# Swaps in a minibinder against an AsnC/Lrp ligand binding domain protein

The target is the transcription regulator AsnC/Lrp ligand binding domain-containing protein from Micrococcales.

Target sequence: MRALEEAGVIRGYHAELDPVAAGAGVEALIMVAVKEDARDQVPAITARLRTIPGVQRVYLIGGVHDLVIHVACESVPGLRDFLRTHLGSVPALGQTQTQIIFEQHPGAAVIPS

Starting binder: DKAKVSSAKAEAEIEAGPNGTIIVTLTEKNPKFKDDEEDDEMFEKQLRKLERIIRNPKSPKEREKGMQEMAKLIMDFFFNQ

All structures and binding effects described here are computed predictions, and none has been checked by experiment.

## L26K + F78Y

With L26K + F78Y, predicted binding is far weaker than for the starting design, which stays in place. Originally, binder L26 pairs its backbone with target strand residue T98, while binder F78 nestles against target V76, R80, L83 and I100. The candidate has no reliably modeled pose, so its contacts are unknown. Adding polarity at these hydrophobic positions may be costly, but the two effects cannot be separated.

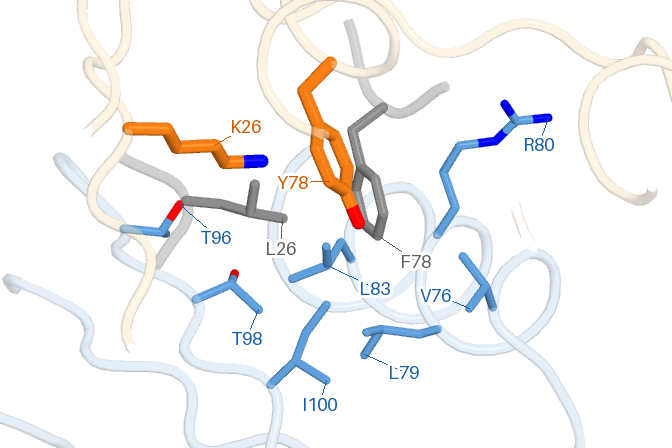
Binder swaps L26K and F78Y near target V76, L83, T98 and I100, with old side chains gray, new ones orange and target residues blue. Dashes in these pictures mark polar contacts in a single prediction; only those that persist from model to model count as bonds in the text.

## L26D + D40N

The L26D + D40N candidate is predicted to bind far worse and is dropped. It puts a charge on the binder's pairing strand and removes one from binder D40, which forms a salt bridge with target R80 and rests on target P77. Either change could hurt, but the pose is too uncertain to show how.

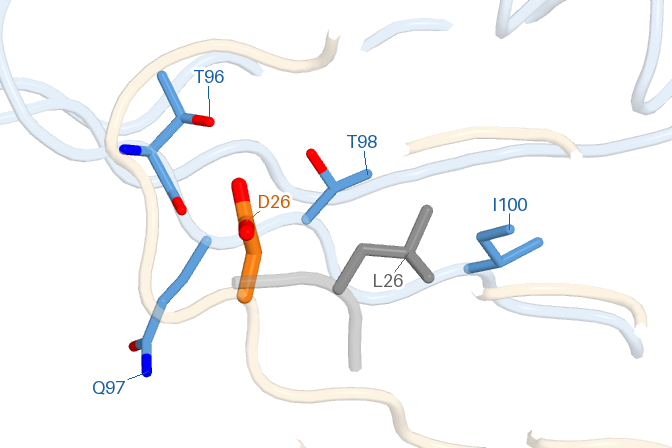
Binder swap L26D, laid onto the earlier design's pose, beside target T96, Q97, T98 and I100.

## E28N + R55W

Computed binding goes up with E28N + R55W, making this the best design so far. Binder N28 keeps the backbone hydrogen bond that E28 makes with target T96, while shedding a negative charge. In the binder's first helix, position 55 trades a salt bridge with target E103 for tryptophan packing across target F102, E103 and Q104. Because the swaps arrive together, neither can be credited alone.

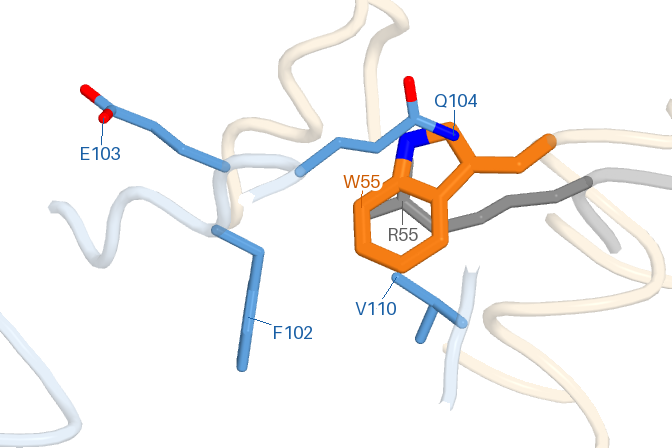
Binder swap R55W with target F102, E103, Q104 and V110.

## D40M + F78Y

The predicted effect of D40M + F78Y is negative, and neither swap is kept. Binder M40 still touches target P77 but cannot form the salt bridge to R80. Binder Y78 retains most of the phenylalanine's packing and hydrogen bonds to the target backbone at V76 and R80, but loses contact with I100. The new bonds apparently do not make up for what the pair gives away.

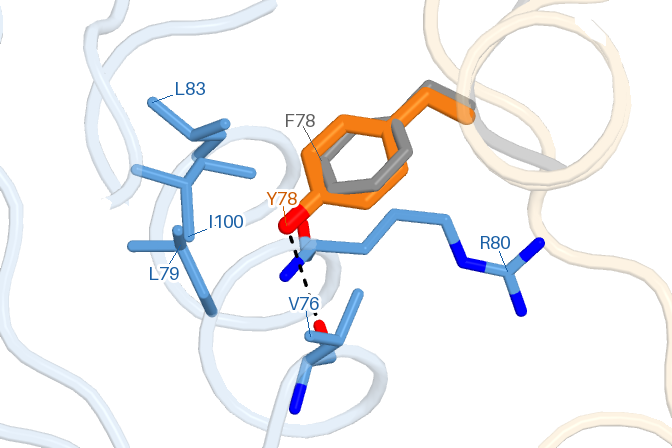
Binder swap F78Y among target V76, L79, R80, L83 and I100.

## G20Q

G20Q weakens predicted binding and is set aside. The glycine, on the binder's pairing strand, only grazes target F102 and Q104, and glutamine adds just a glancing contact with target H105. Elsewhere, binder W55 stops packing against target E103. Glycine may allow a backbone shape that suits this end of the strand.

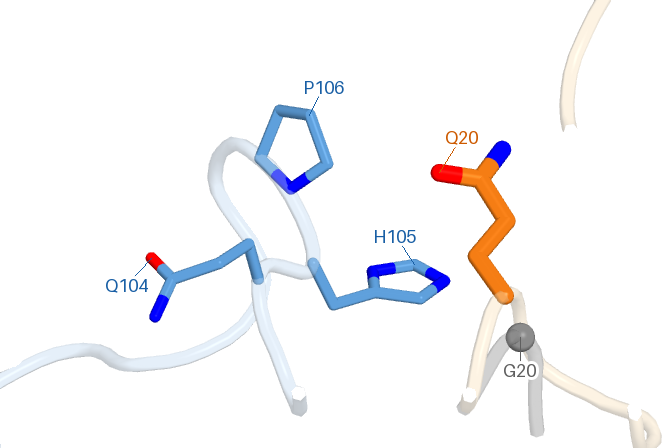
Binder swap G20Q near target Q104, H105 and P106.

## N28R

Computed binding is essentially unchanged by N28R, so N28 stays. Both binder residues make the same backbone hydrogen bond with target T96, which may explain the tolerance. Elsewhere, binder M70 gains a contact with target F102, and binder D35 loses one with target R84.

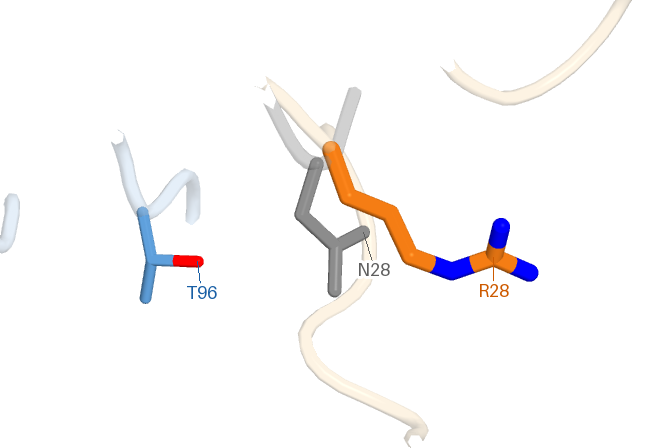
Binder swap N28R beside target T96.

## I23T + F78W

I23T + F78W sends computed binding sharply down, and the pair is discarded. Binder T23 lies against target Q99, as isoleucine does. Binder W78 keeps the phenylalanine's contacts and also reaches target T98, while binder L26 gains packing with target I100. These contacts do not explain the loss. Tryptophan may be too bulky, or threonine a poor substitute for the more hydrophobic isoleucine.

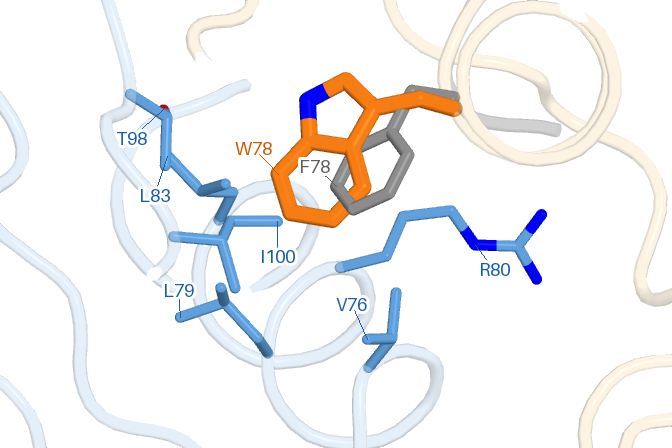
Binder swap F78W among target V76, L79, R80, L83, T98 and I100.

## I74F

Predicted binding is stronger with I74F, which joins E28N and R55W in the best design so far. In the binder's second helix, I74 has no consistent contact with the target, whereas phenylalanine reaches target V76 and F102. The larger ring probably fills space over this hydrophobic patch. The gain comes even though binder L47 loses contact with target V76, and binder F78 with target L79.

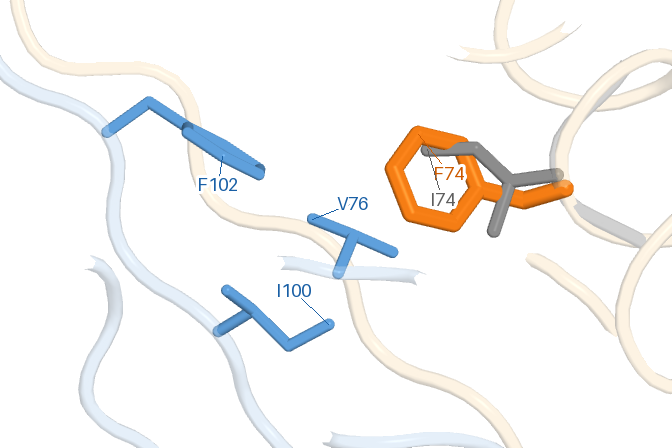
Binder swap I74F with target V76, I100 and F102.

## I23E

I23E has a large negative predicted effect, so isoleucine stays. On the binder's pairing strand, packing against target Q99 gives way to a hydrogen bond with it. Binder W55 also loses contact with target F102, although a like-charge approach between binder E37 and target D81 disappears. A hydrophobic side chain seems to suit position 23, consistent with the earlier candidate containing I23T.

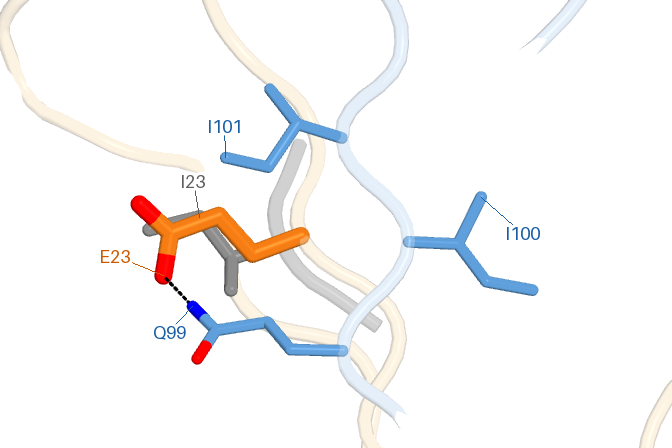
Binder swap I23E beside target Q99, I100 and I101.

## K29N + F33Y

The candidate with K29N + F33Y is predicted to bind better, and both loop swaps are carried forward. Binder K29 only brushes target Q95, while N29 hydrogen bonds to it. Binder Y33 preserves the ring's packing against target L83, R84 and G88 and adds a hydrogen bond to T96. Each swap adds a polar contact without sacrificing packing, so either or both could be responsible.

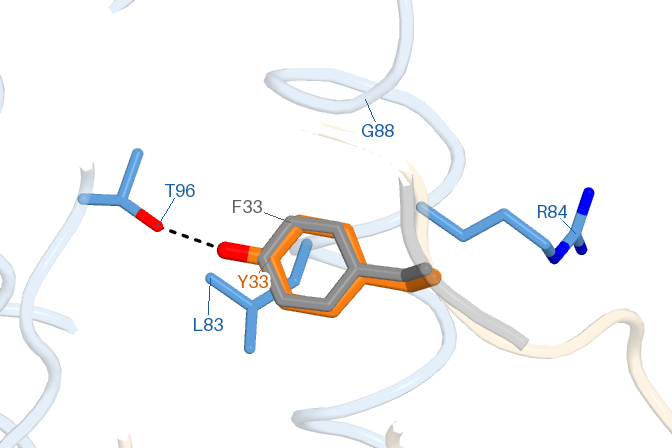
Binder swap F33Y with target L83, R84, G88 and T96.

## L26N

With L26N, computed binding goes down, and the swap is not kept. The pose shifts: binder L26 pairs with target T98, but N26 bonds with target T96 instead. Binder I22 likewise moves its backbone pairing from target F102 to I100, and binder G20 and V24 lose theirs. The strand appears to slip by two residues, suggesting that leucine helps hold its alignment. That would also fit the candidates carrying lysine or aspartate here.

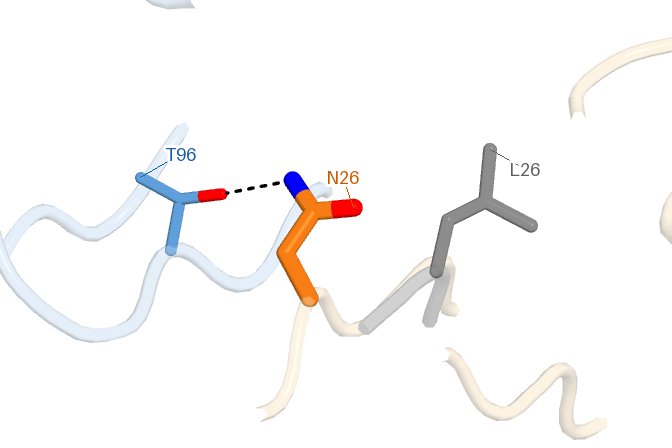
Binder swap L26N beside target T96, with the old binder laid onto the new pose.

## W55R + F77Y

The predicted effect of W55R + F77Y is roughly neutral, leaving the best design so far unchanged. Of the tryptophan's packing partners, binder R55 keeps only target Q104, though it hydrogen bonds to the backbone of target F102. Binder Y77 keeps the contacts with target P77 and R80 and adds a hydrogen bond to R80. Hydrogen bonds from binder G20 to target Q104 and from binder T25 to target Q99 disappear, so gains and losses may cancel.

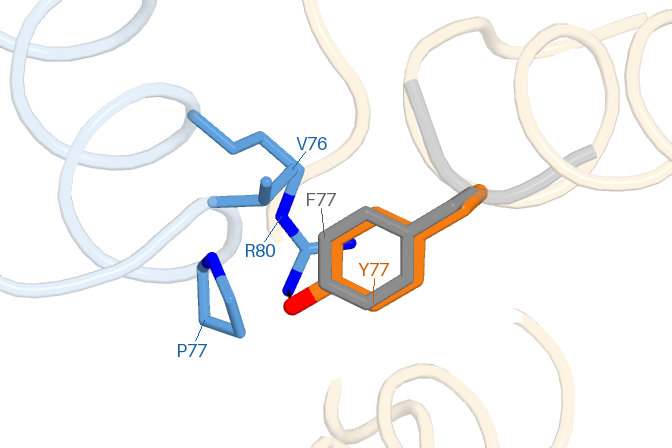
Binder swap F77Y near target V76, P77 and R80.

## E15T + F77Y

E15T + F77Y leaves predicted binding about where it is, and neither swap is adopted. Position 15, on the binder's second strand, makes no lasting target contact with either side chain. Binder Y77 again adds a hydrogen bond to target R80. That bond may be worth little, since a hydroxyl must give up bonding with water to form it.

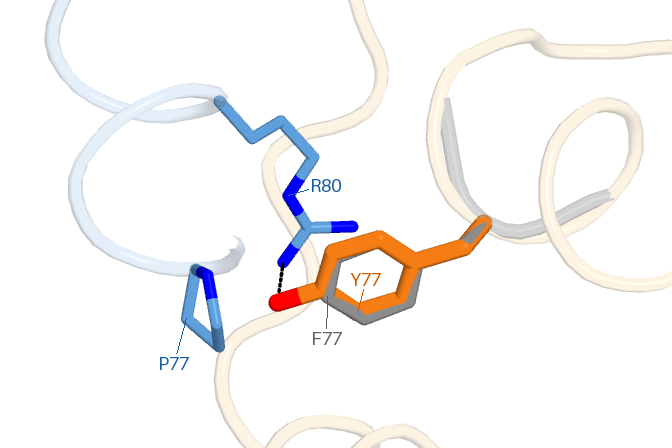
Binder swap F77Y near target P77 and R80, with the old binder laid onto the new pose.

## T21N + Y33L

Predicted binding is much weaker with T21N + Y33L, and the candidate is dropped. Binder position 21 only skims the target before and after. Binder L33 still meets target L83 and R84 but loses the packing with G88 and the hydrogen bond to T96. Binder T25 also loses its hydrogen bond to target Q99. Removing the tyrosine is a plausible cause, though T21N may contribute.

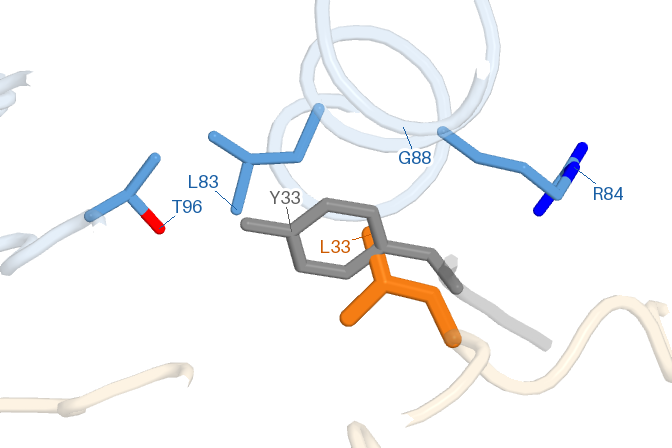
Binder swap Y33L with target L83, R84, G88 and T96.

## E64Q

Computed binding holds about steady with E64Q, which is not carried forward. Neither side chain engages the target from this spot on the binder's second helix, which probably explains why removing the charge matters little.

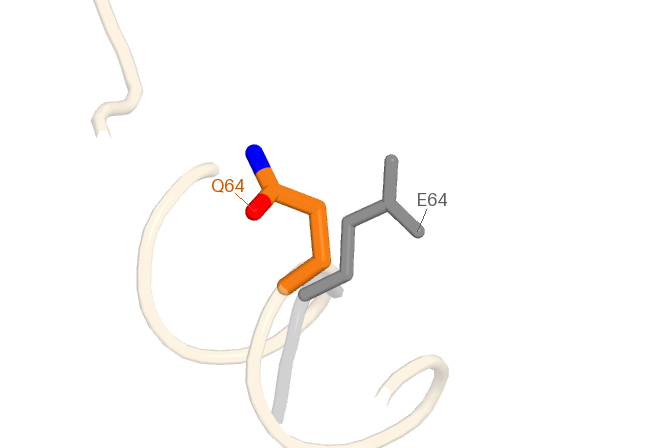
Binder swap E64Q, with no target residue close enough to be drawn.

## W55R

With W55R alone, the binder is predicted to bind about equally well, and W55 stays. Binder R55 packs against target Q104 but no longer F102 or E103, and binder G20 loses its backbone bond to target Q104. The tryptophan's broader contact thus seems dispensable in this design. E28N may have mattered in the earlier paired gain, but it is never tested alone.

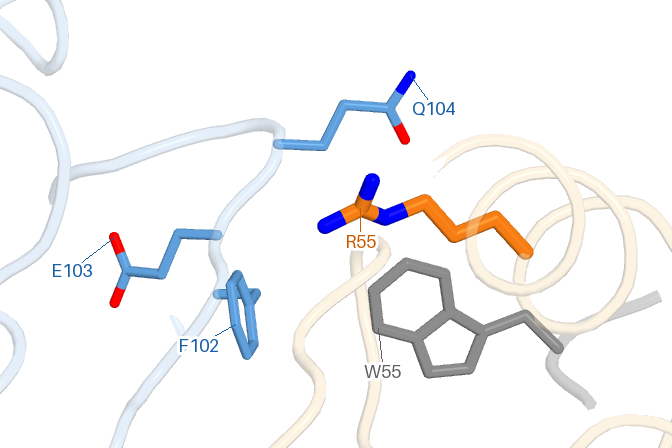
Binder swap W55R beside target F102, E103 and Q104.

## E28N + K29N + F33Y + R55W + I74F

The best design overall carries E28N + K29N + F33Y + R55W + I74F. It is predicted to bind far better than the starting binder, with a confidently modeled interface.

Final binder: DKAKVSSAKAEAEIEAGPNGTIIVTLTNNNPKYKDDEEDDEMFEKQLRKLERIIWNPKSPKEREKGMQEMAKLFMDFFFNQ

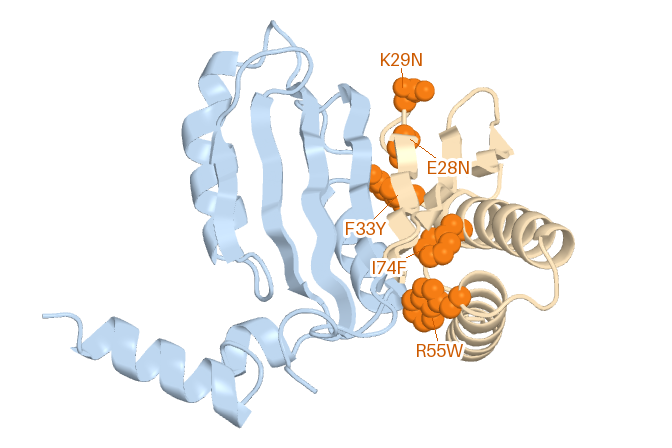
The whole final complex, with the target pale blue, the binder pale orange and side chains that differ from the start as orange spheres.

The predictions favor a binder strand paired along the target's strand, with binder G20, I22, V24, L26 and N28 bonding through their backbones to target Q104, F102, I100, T98 and T96, respectively. On that binder strand, they prefer glycine at 20 and hydrophobic side chains at 23 and 26, while 28 accepts asparagine or arginine.

Around the strand, they favor aromatic packing: binder F74 on target F102, binder F78 against target V76, R80 and L83, and binder Y33 against target L83, R84 and G88. Binder N29 and Y33, favored as a pair, add hydrogen bonds to target Q95 and T96. Binder position 55 tolerates tryptophan or arginine, and 77 phenylalanine or tyrosine.

The predictions argue against polar or charged residues at binder positions 23 and 26, even when they offer a new hydrogen bond. On evidence from paired swaps only, they also discourage replacing binder F78 with a larger ring, removing the ring at 33, or neutralizing binder D40 and losing its salt bridge to target R80.